The target, a LysM domain-containing protein from a Phycisphaerae bacterium (possibly one domain of it): MSKQFVIQSRTAGDDGQRLALGTRTEIVRALSKFNTMPEIDGGDILYGPGIKIELPPEEDVQQMLLQIVEEEIAWLPIVRLAKHFDWSVMDIDSGRELQP

The starting design, an 83-residue minibinder: SLKIYSDKKVKKYIEEIKKEIEKFKKNGASEEEVENLIDFADAVYNKATKAQKKKFKKEIAKVFKDLLKIYRAFFGDEDEFSQ

Modelled complex:
Amino acid sequence: MSKQFVIQSRTAGDDGQRLALGTRTEIVRALSKFNTMPEIDGGDILYGPGIKIELPPEEDVQQMLLQIVEEEIAWLPIVRLAKHFDWSVMDIDSGRELQP
Amino acid sequence: SLKIYSDKKVKKYIEEIKKEIEKFKKNGASEEEVENLIDFADAVYNKATKAQKKKFKKEIAKVFKDLLKIYRAFFGDEDEFSQ
């Protein structure tokens, strides 16, 4: 039913490992500007237009899971987030990266 | 906000967004104008109740599809079209 994507930094650090996306606090603050926020304070799931994003437990966030909730709505916020933050958004099943 | 919209207000906002989309198609738009309209549409969608989303499903879906086309046309970067 719903598609899932892994969100990662597009940028590699000095050691060739991907840089963190940011801290949990930075990511929550940044996504709130795109109408994507938790239902409860401190919640691990952020809800946006037709999407939800799951934060991992680590404070330095290396990757996030994005799930489509309403396919007809979801592509706009997905493309906007990928382009605005220059994030890699990869379809878990196909391994194909979204081209915004 | 904590206050929910009435059905009439949701429909009014959807119609306002549709009108702005047509204006953008005719006259063009700046990056800021497109981003602001999308932010407004997102906010309306997020504030709408589940029942309102179902009631206006077709209109909302059309709005988001049209906004995606506009977004890609204006901000689909040259990397995607440079091939």

The site centred on the target's helical residues I73, W75, L76, V79, R80 and K83, flanked by loop residues N35, P49 and E72. The binder met it with its second and third helices. All structures and effects on binding here came from computational prediction, and none was measured.

## Mutant 1: positions 39 and 64

The swaps were D to I at position 39 and F to M at position 64. Binder D39 had engaged target N35 and R80, while F64 lay against target I73 and L76. The mutant was predicted to bind far less strongly than the incumbent, the best design so far. No reliable pose emerged, so neither swap could be singled out.

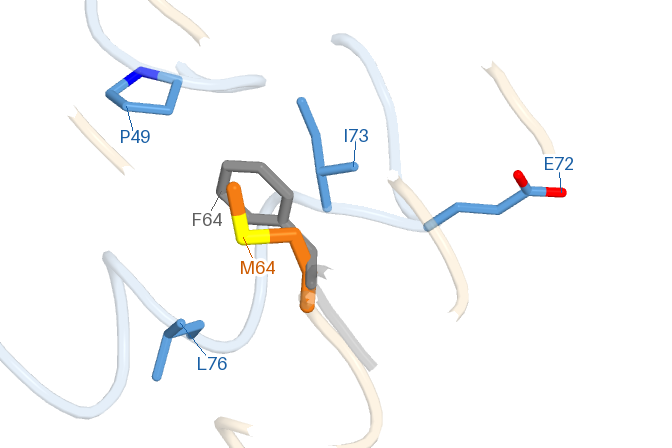
F to M at position 64 near target I73 and L76, with the old side chain gray, the new one orange and target residues blue. Throughout, dashed lines are the polar contacts of just the one model drawn; a bond that most other predictions lack is treated as absent in the text.

## Mutant 2: positions 64 and 65

The swaps were F to L at position 64 and K to G at position 65, where the lysine had formed a salt bridge with target E72. The modelled interface bound far worse, and its pose was again uncertain. Glycine removes the charge and tends to destabilize helices, but losing the ring may also have mattered.

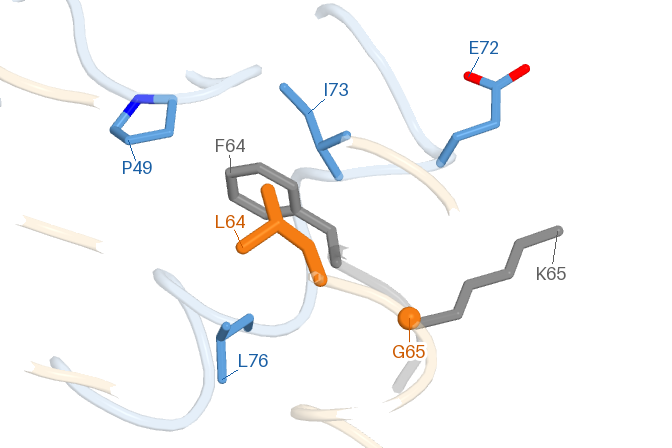
F to L at position 64 and K to G at position 65, near target E72, I73 and L76.

## Mutant 3: position 67

Binder L67, in helix 3, had rested on target L76 and was swapped to I. Predicted binding strength fell sharply. Isoleucine still touched target L76, but binder Y71 no longer did. Branching close to the backbone may have disturbed the packing.

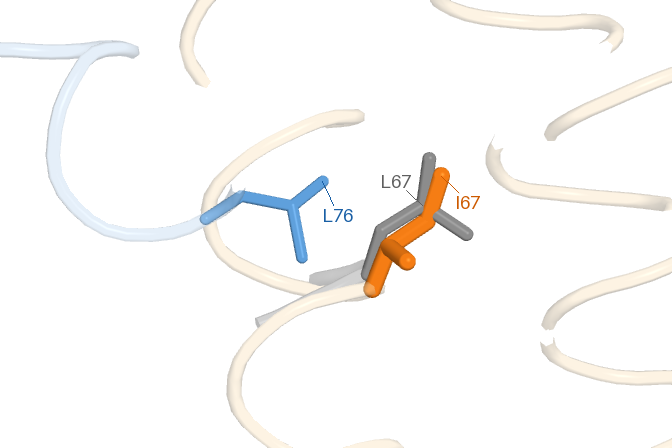
L to I at position 67, beside target L76.

## Mutant 4: positions 72 and 75

The swaps were R to H at position 72 and F to R at position 75. Binder R72 had grazed target V79, Q99 and P100; F75 had leaned on target K83 and hydrogen-bonded to it through the backbone. This mutant was expected to bind much less strongly than the incumbent. The histidine settled on target V79, but the new arginine found no lasting partner, perhaps repelled by target K83.

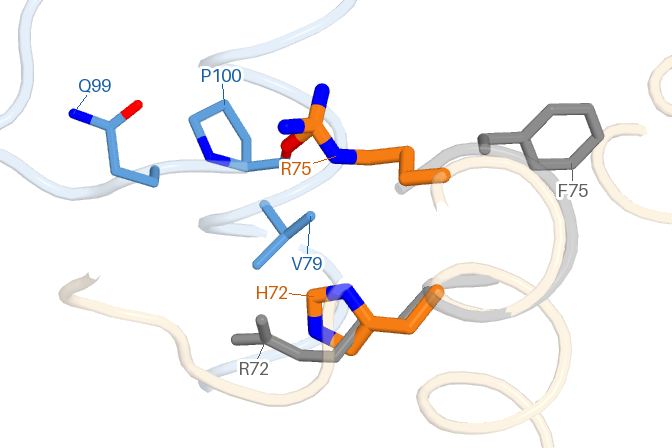
R to H at position 72 and F to R at position 75, with target V79, Q99 and P100.

## Mutant 5: position 35

Binder E35, in helix 2, had formed a salt bridge with target R80 and was swapped to Q. The modelled interface bound about as well as before, and the incumbent stayed. Glutamine hydrogen-bonded to the same arginine, suggesting that a neutral polar partner sufficed.

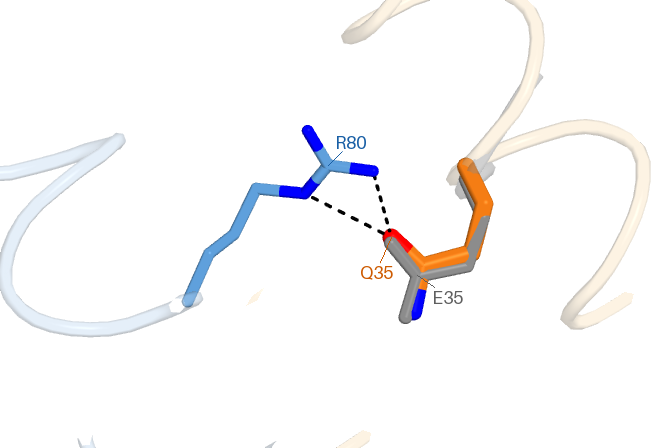
E to Q at position 35, beside target R80.

## Mutant 6: positions 45 and 72

The swaps were Y to F at position 45, which had covered target P49 and I73, and R to K at the lightly engaged position 72. Computed binding strength dropped steeply. Phenylalanine kept the packing, while lysine made no steady contact. Either the hydroxyl or the arginine may have mattered, though the contacts hardly explained so large a loss.

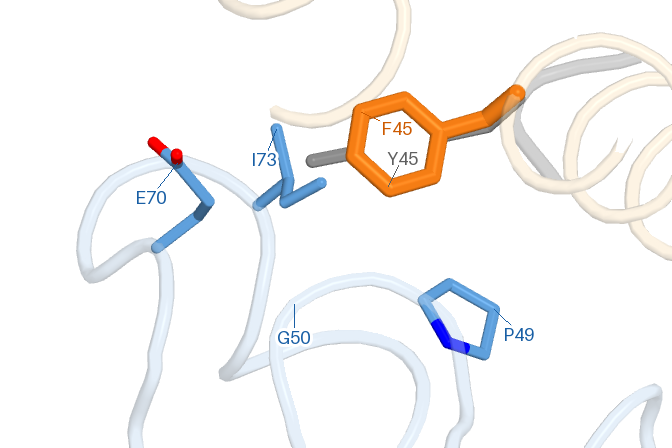
Y to F at position 45, among target P49, G50, E70 and I73.

## Mutant 7: positions 71 and 75

The swaps were Y to L at position 71 and F to L at position 75. The tyrosine had spanned target L76, V79 and R80, and the phenylalanine had met target K83. Binding was predicted to be weaker than the incumbent's. Binder L71 retained only target R80, while L75 touched target K83 and P100 without the backbone hydrogen bond. The smaller side chains probably covered the target helix less well.

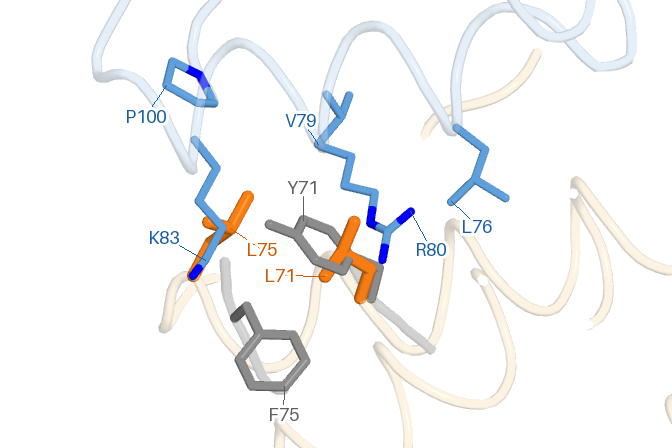
Y to L at position 71 and F to L at position 75, near target L76, V79, R80 and K83.

## Mutant 8: position 38

Binder I38, in helix 2, had nestled against target L76 and R80 and was swapped to D. The modelled interface bound far worse. Aspartate formed a salt bridge with target R80, but binder E35 and D42 lost theirs. The new charge likely competed with its neighbours and sat poorly against the nonpolar leucine.

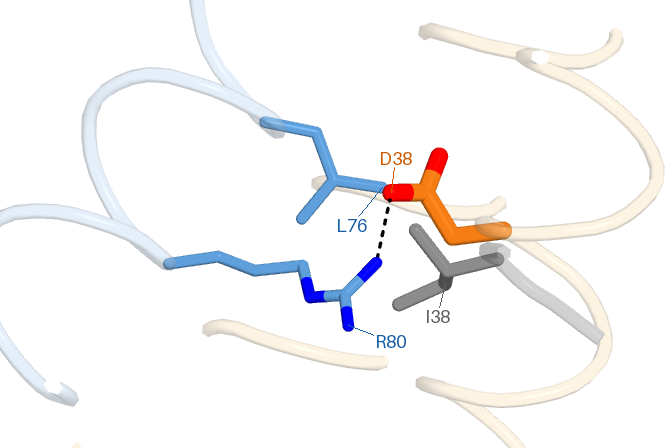
I to D at position 38, beside target L76 and R80.

## Mutant 9: position 67

The swap was L to F at position 67, the leucine that rested on target L76. Predicted binding strength shrank. The ring reached the same residue, but binder L68 lost touch with it. Together with the isoleucine result, this suggested that shape mattered here as well as hydrophobicity.

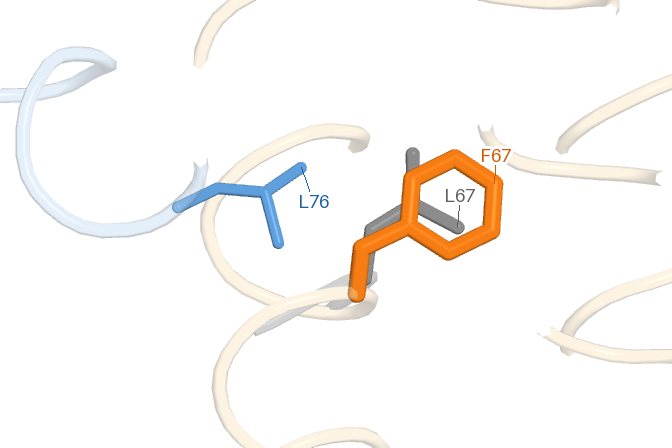
L to F at position 67, beside target L76.

## Mutant 10: positions 65 and 68

The swaps were K to H at position 65 and L to Y at position 68. The lysine had paired with target E72, and the leucine had sat among target W75, L76 and V79. The mutant was expected to bind less strongly than the incumbent. Tyrosine kept those neighbours, but histidine only brushed target E72. The missing salt bridge was a plausible cause, though it was not isolated.

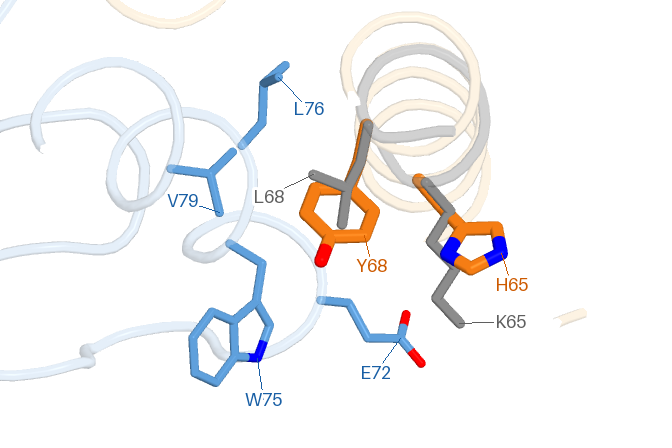
K to H at position 65 and L to Y at position 68, near target E72, W75, L76 and V79.

## Mutant 11: positions 64 and 71

The swaps were F to L at position 64 and Y to W at position 71; both old rings had touched target L76. The computed interface bound far worse. Tryptophan extended its reach to target K83 and P100, while leucine held only target I73. Every mutant lacking binder F64 had fared badly, hinting that its ring mattered, although each carried another swap.

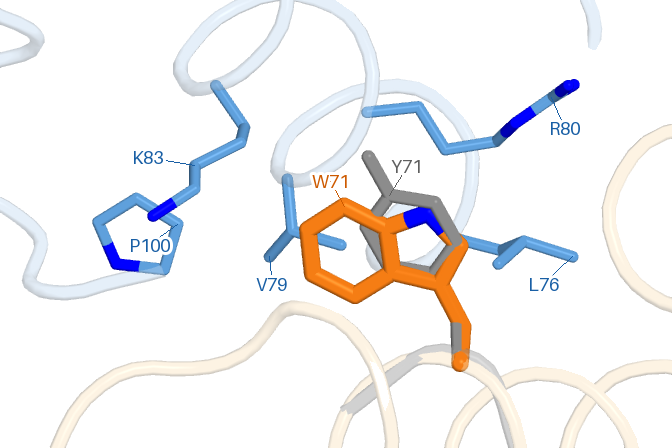
Y to W at position 71, among target L76, V79, R80, K83 and P100.

## Mutant 12: positions 39 and 77

The swaps were D to M at position 39, which had engaged target N35 and R80, and D to T at position 77, a loop residue with no steady partner. Modelled binding strength fell sharply. Methionine scarcely reached target R80, and threonine stayed unengaged. As in the first mutant, a nonpolar residue at position 39 may have suited this polar patch poorly.

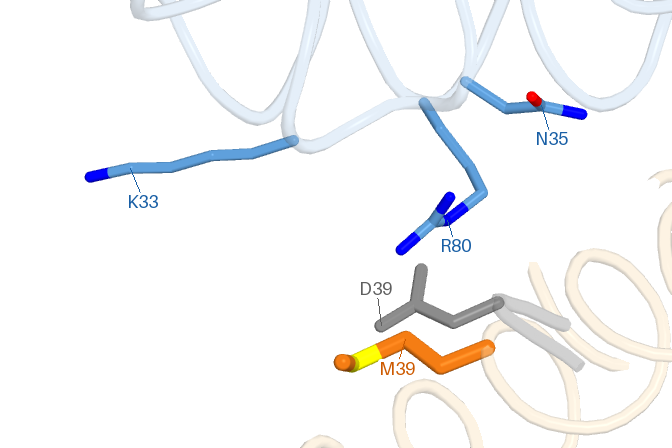
D to M at position 39, near target K33, N35 and R80.

## Mutant 13: position 80

Binder E80, in the tail after helix 3, had no persistent contact with the target and was swapped to A. The mutant was predicted to bind about as strongly as the incumbent, which was retained. Alanine was equally unengaged, so the glutamate had probably contributed little.

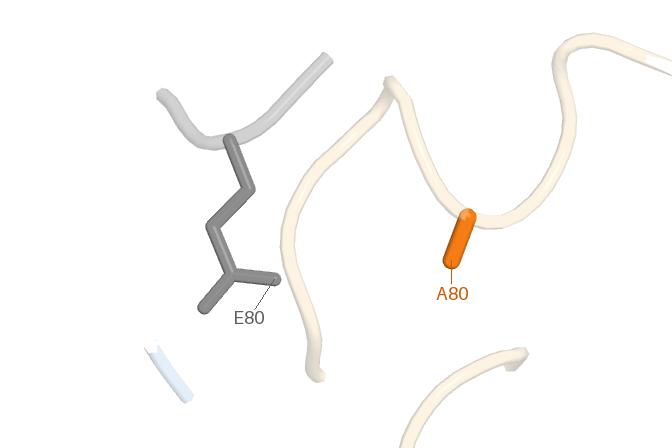
E to A at position 80, with no target residue close enough to draw.

## Mutant 14: positions 77 and 80

The swaps were D to S at position 77 and E to T at position 80, neither of which had held the target steadily. The modelled interface bound about the same, and neither swap was kept. Serine hydrogen-bonded to the backbone of target Q99 and P100; threonine touched target W75 and L98 and paired backbones with Q99. Ordering a flexible tail may have cost what these contacts gained.

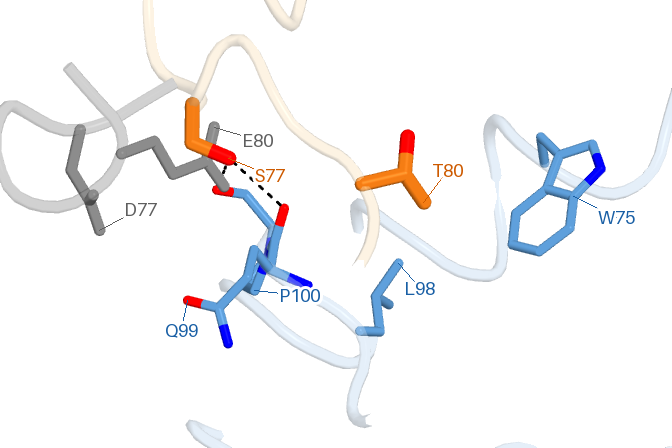
D to S at position 77 and E to T at position 80, near target W75, L98, Q99 and P100.

## Mutant 15: position 82

Binder S82, near the tail's end, had lacked a steady partner and was swapped to F. Predicted binding strength grew, and this mutant became the incumbent. The ring lay among target F5, W75, R96, E97 and L98, and its backbone hydrogen-bonded to R96. Binder R72 also gained a hydrogen bond to the backbone of target Q99. Burying an aromatic ring in this partly nonpolar patch likely anchored the tail.

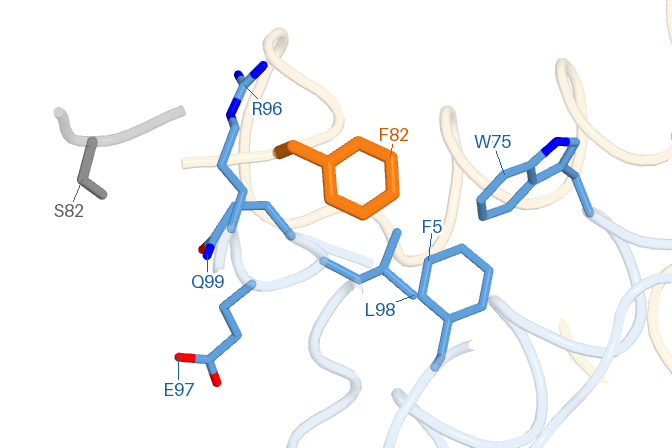
S to F at position 82, among target F5, W75, R96, E97 and L98.

## Mutant 16: positions 42 and 43

On the incumbent carrying F82, the swaps were D to E at position 42 and A to V at position 43. The aspartate had touched target N35 and P49 and formed a salt bridge with target R80; the alanine had just grazed N35. The mutant was predicted to bind more strongly, and both swaps were kept. Glutamate preserved those contacts and added a hydrogen bond to target N35, while valine remained marginal and binder Y71 slipped off target L76. Glutamate's longer reach may have helped, as may its greater helix propensity, but valine's share was unresolved.

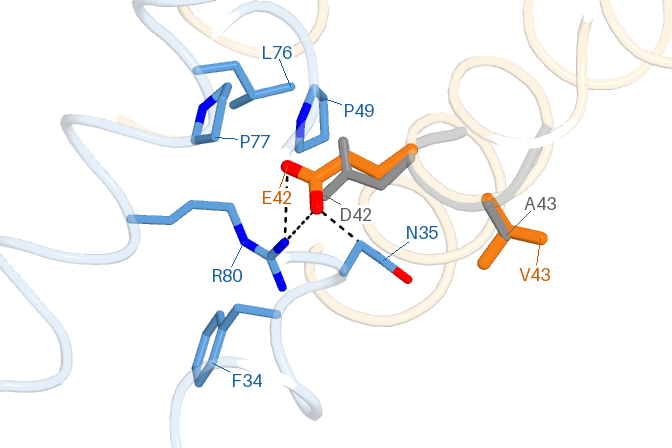
D to E at position 42 and A to V at position 43, near target N35, P49 and R80.

## The final design

The best design carried E42, V43 and F82. It had a confidently modelled interface and was predicted to bind far better than the start.

Its sequence: SLKIYSDKKVKKYIEEIKKEIEKFKKNGASEEEVENLIDFAEVVYNKATKAQKKKFKKEIAKVFKDLLKIYRAFFGDEDEFFQ

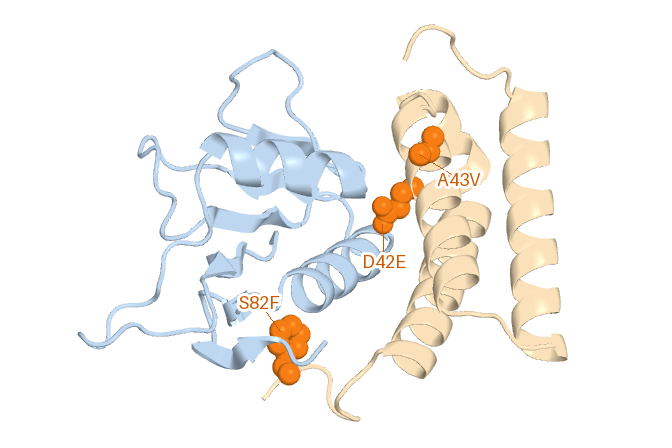
The final complex, with the target pale blue, the binder pale orange and side chains changed from the start as orange spheres.

## What the target wants

The predictions favored a closely fitted nonpolar core around target L76, built from binder I38, F64, L67 and L68, with Y45, Y71 and F75 alongside. Single swaps argued against aspartate at position 38 and against isoleucine or phenylalanine at position 67. Support for the other core residues came only from paired swaps.

Around that core, they favored polar partners: binder D39 and E42 facing target N35 and R80, K65 facing target E72, and R72 near target Q99. Position 35 accepted glutamate or glutamine. Mutants with a nonpolar residue at position 39, or without K65 or R72, all fared worse, though always alongside another swap.

In the tail, the predictions favored phenylalanine at position 82, against target F5, W75 and L98, whereas small polar residues at positions 77 and 80 added contacts without a clear predicted gain.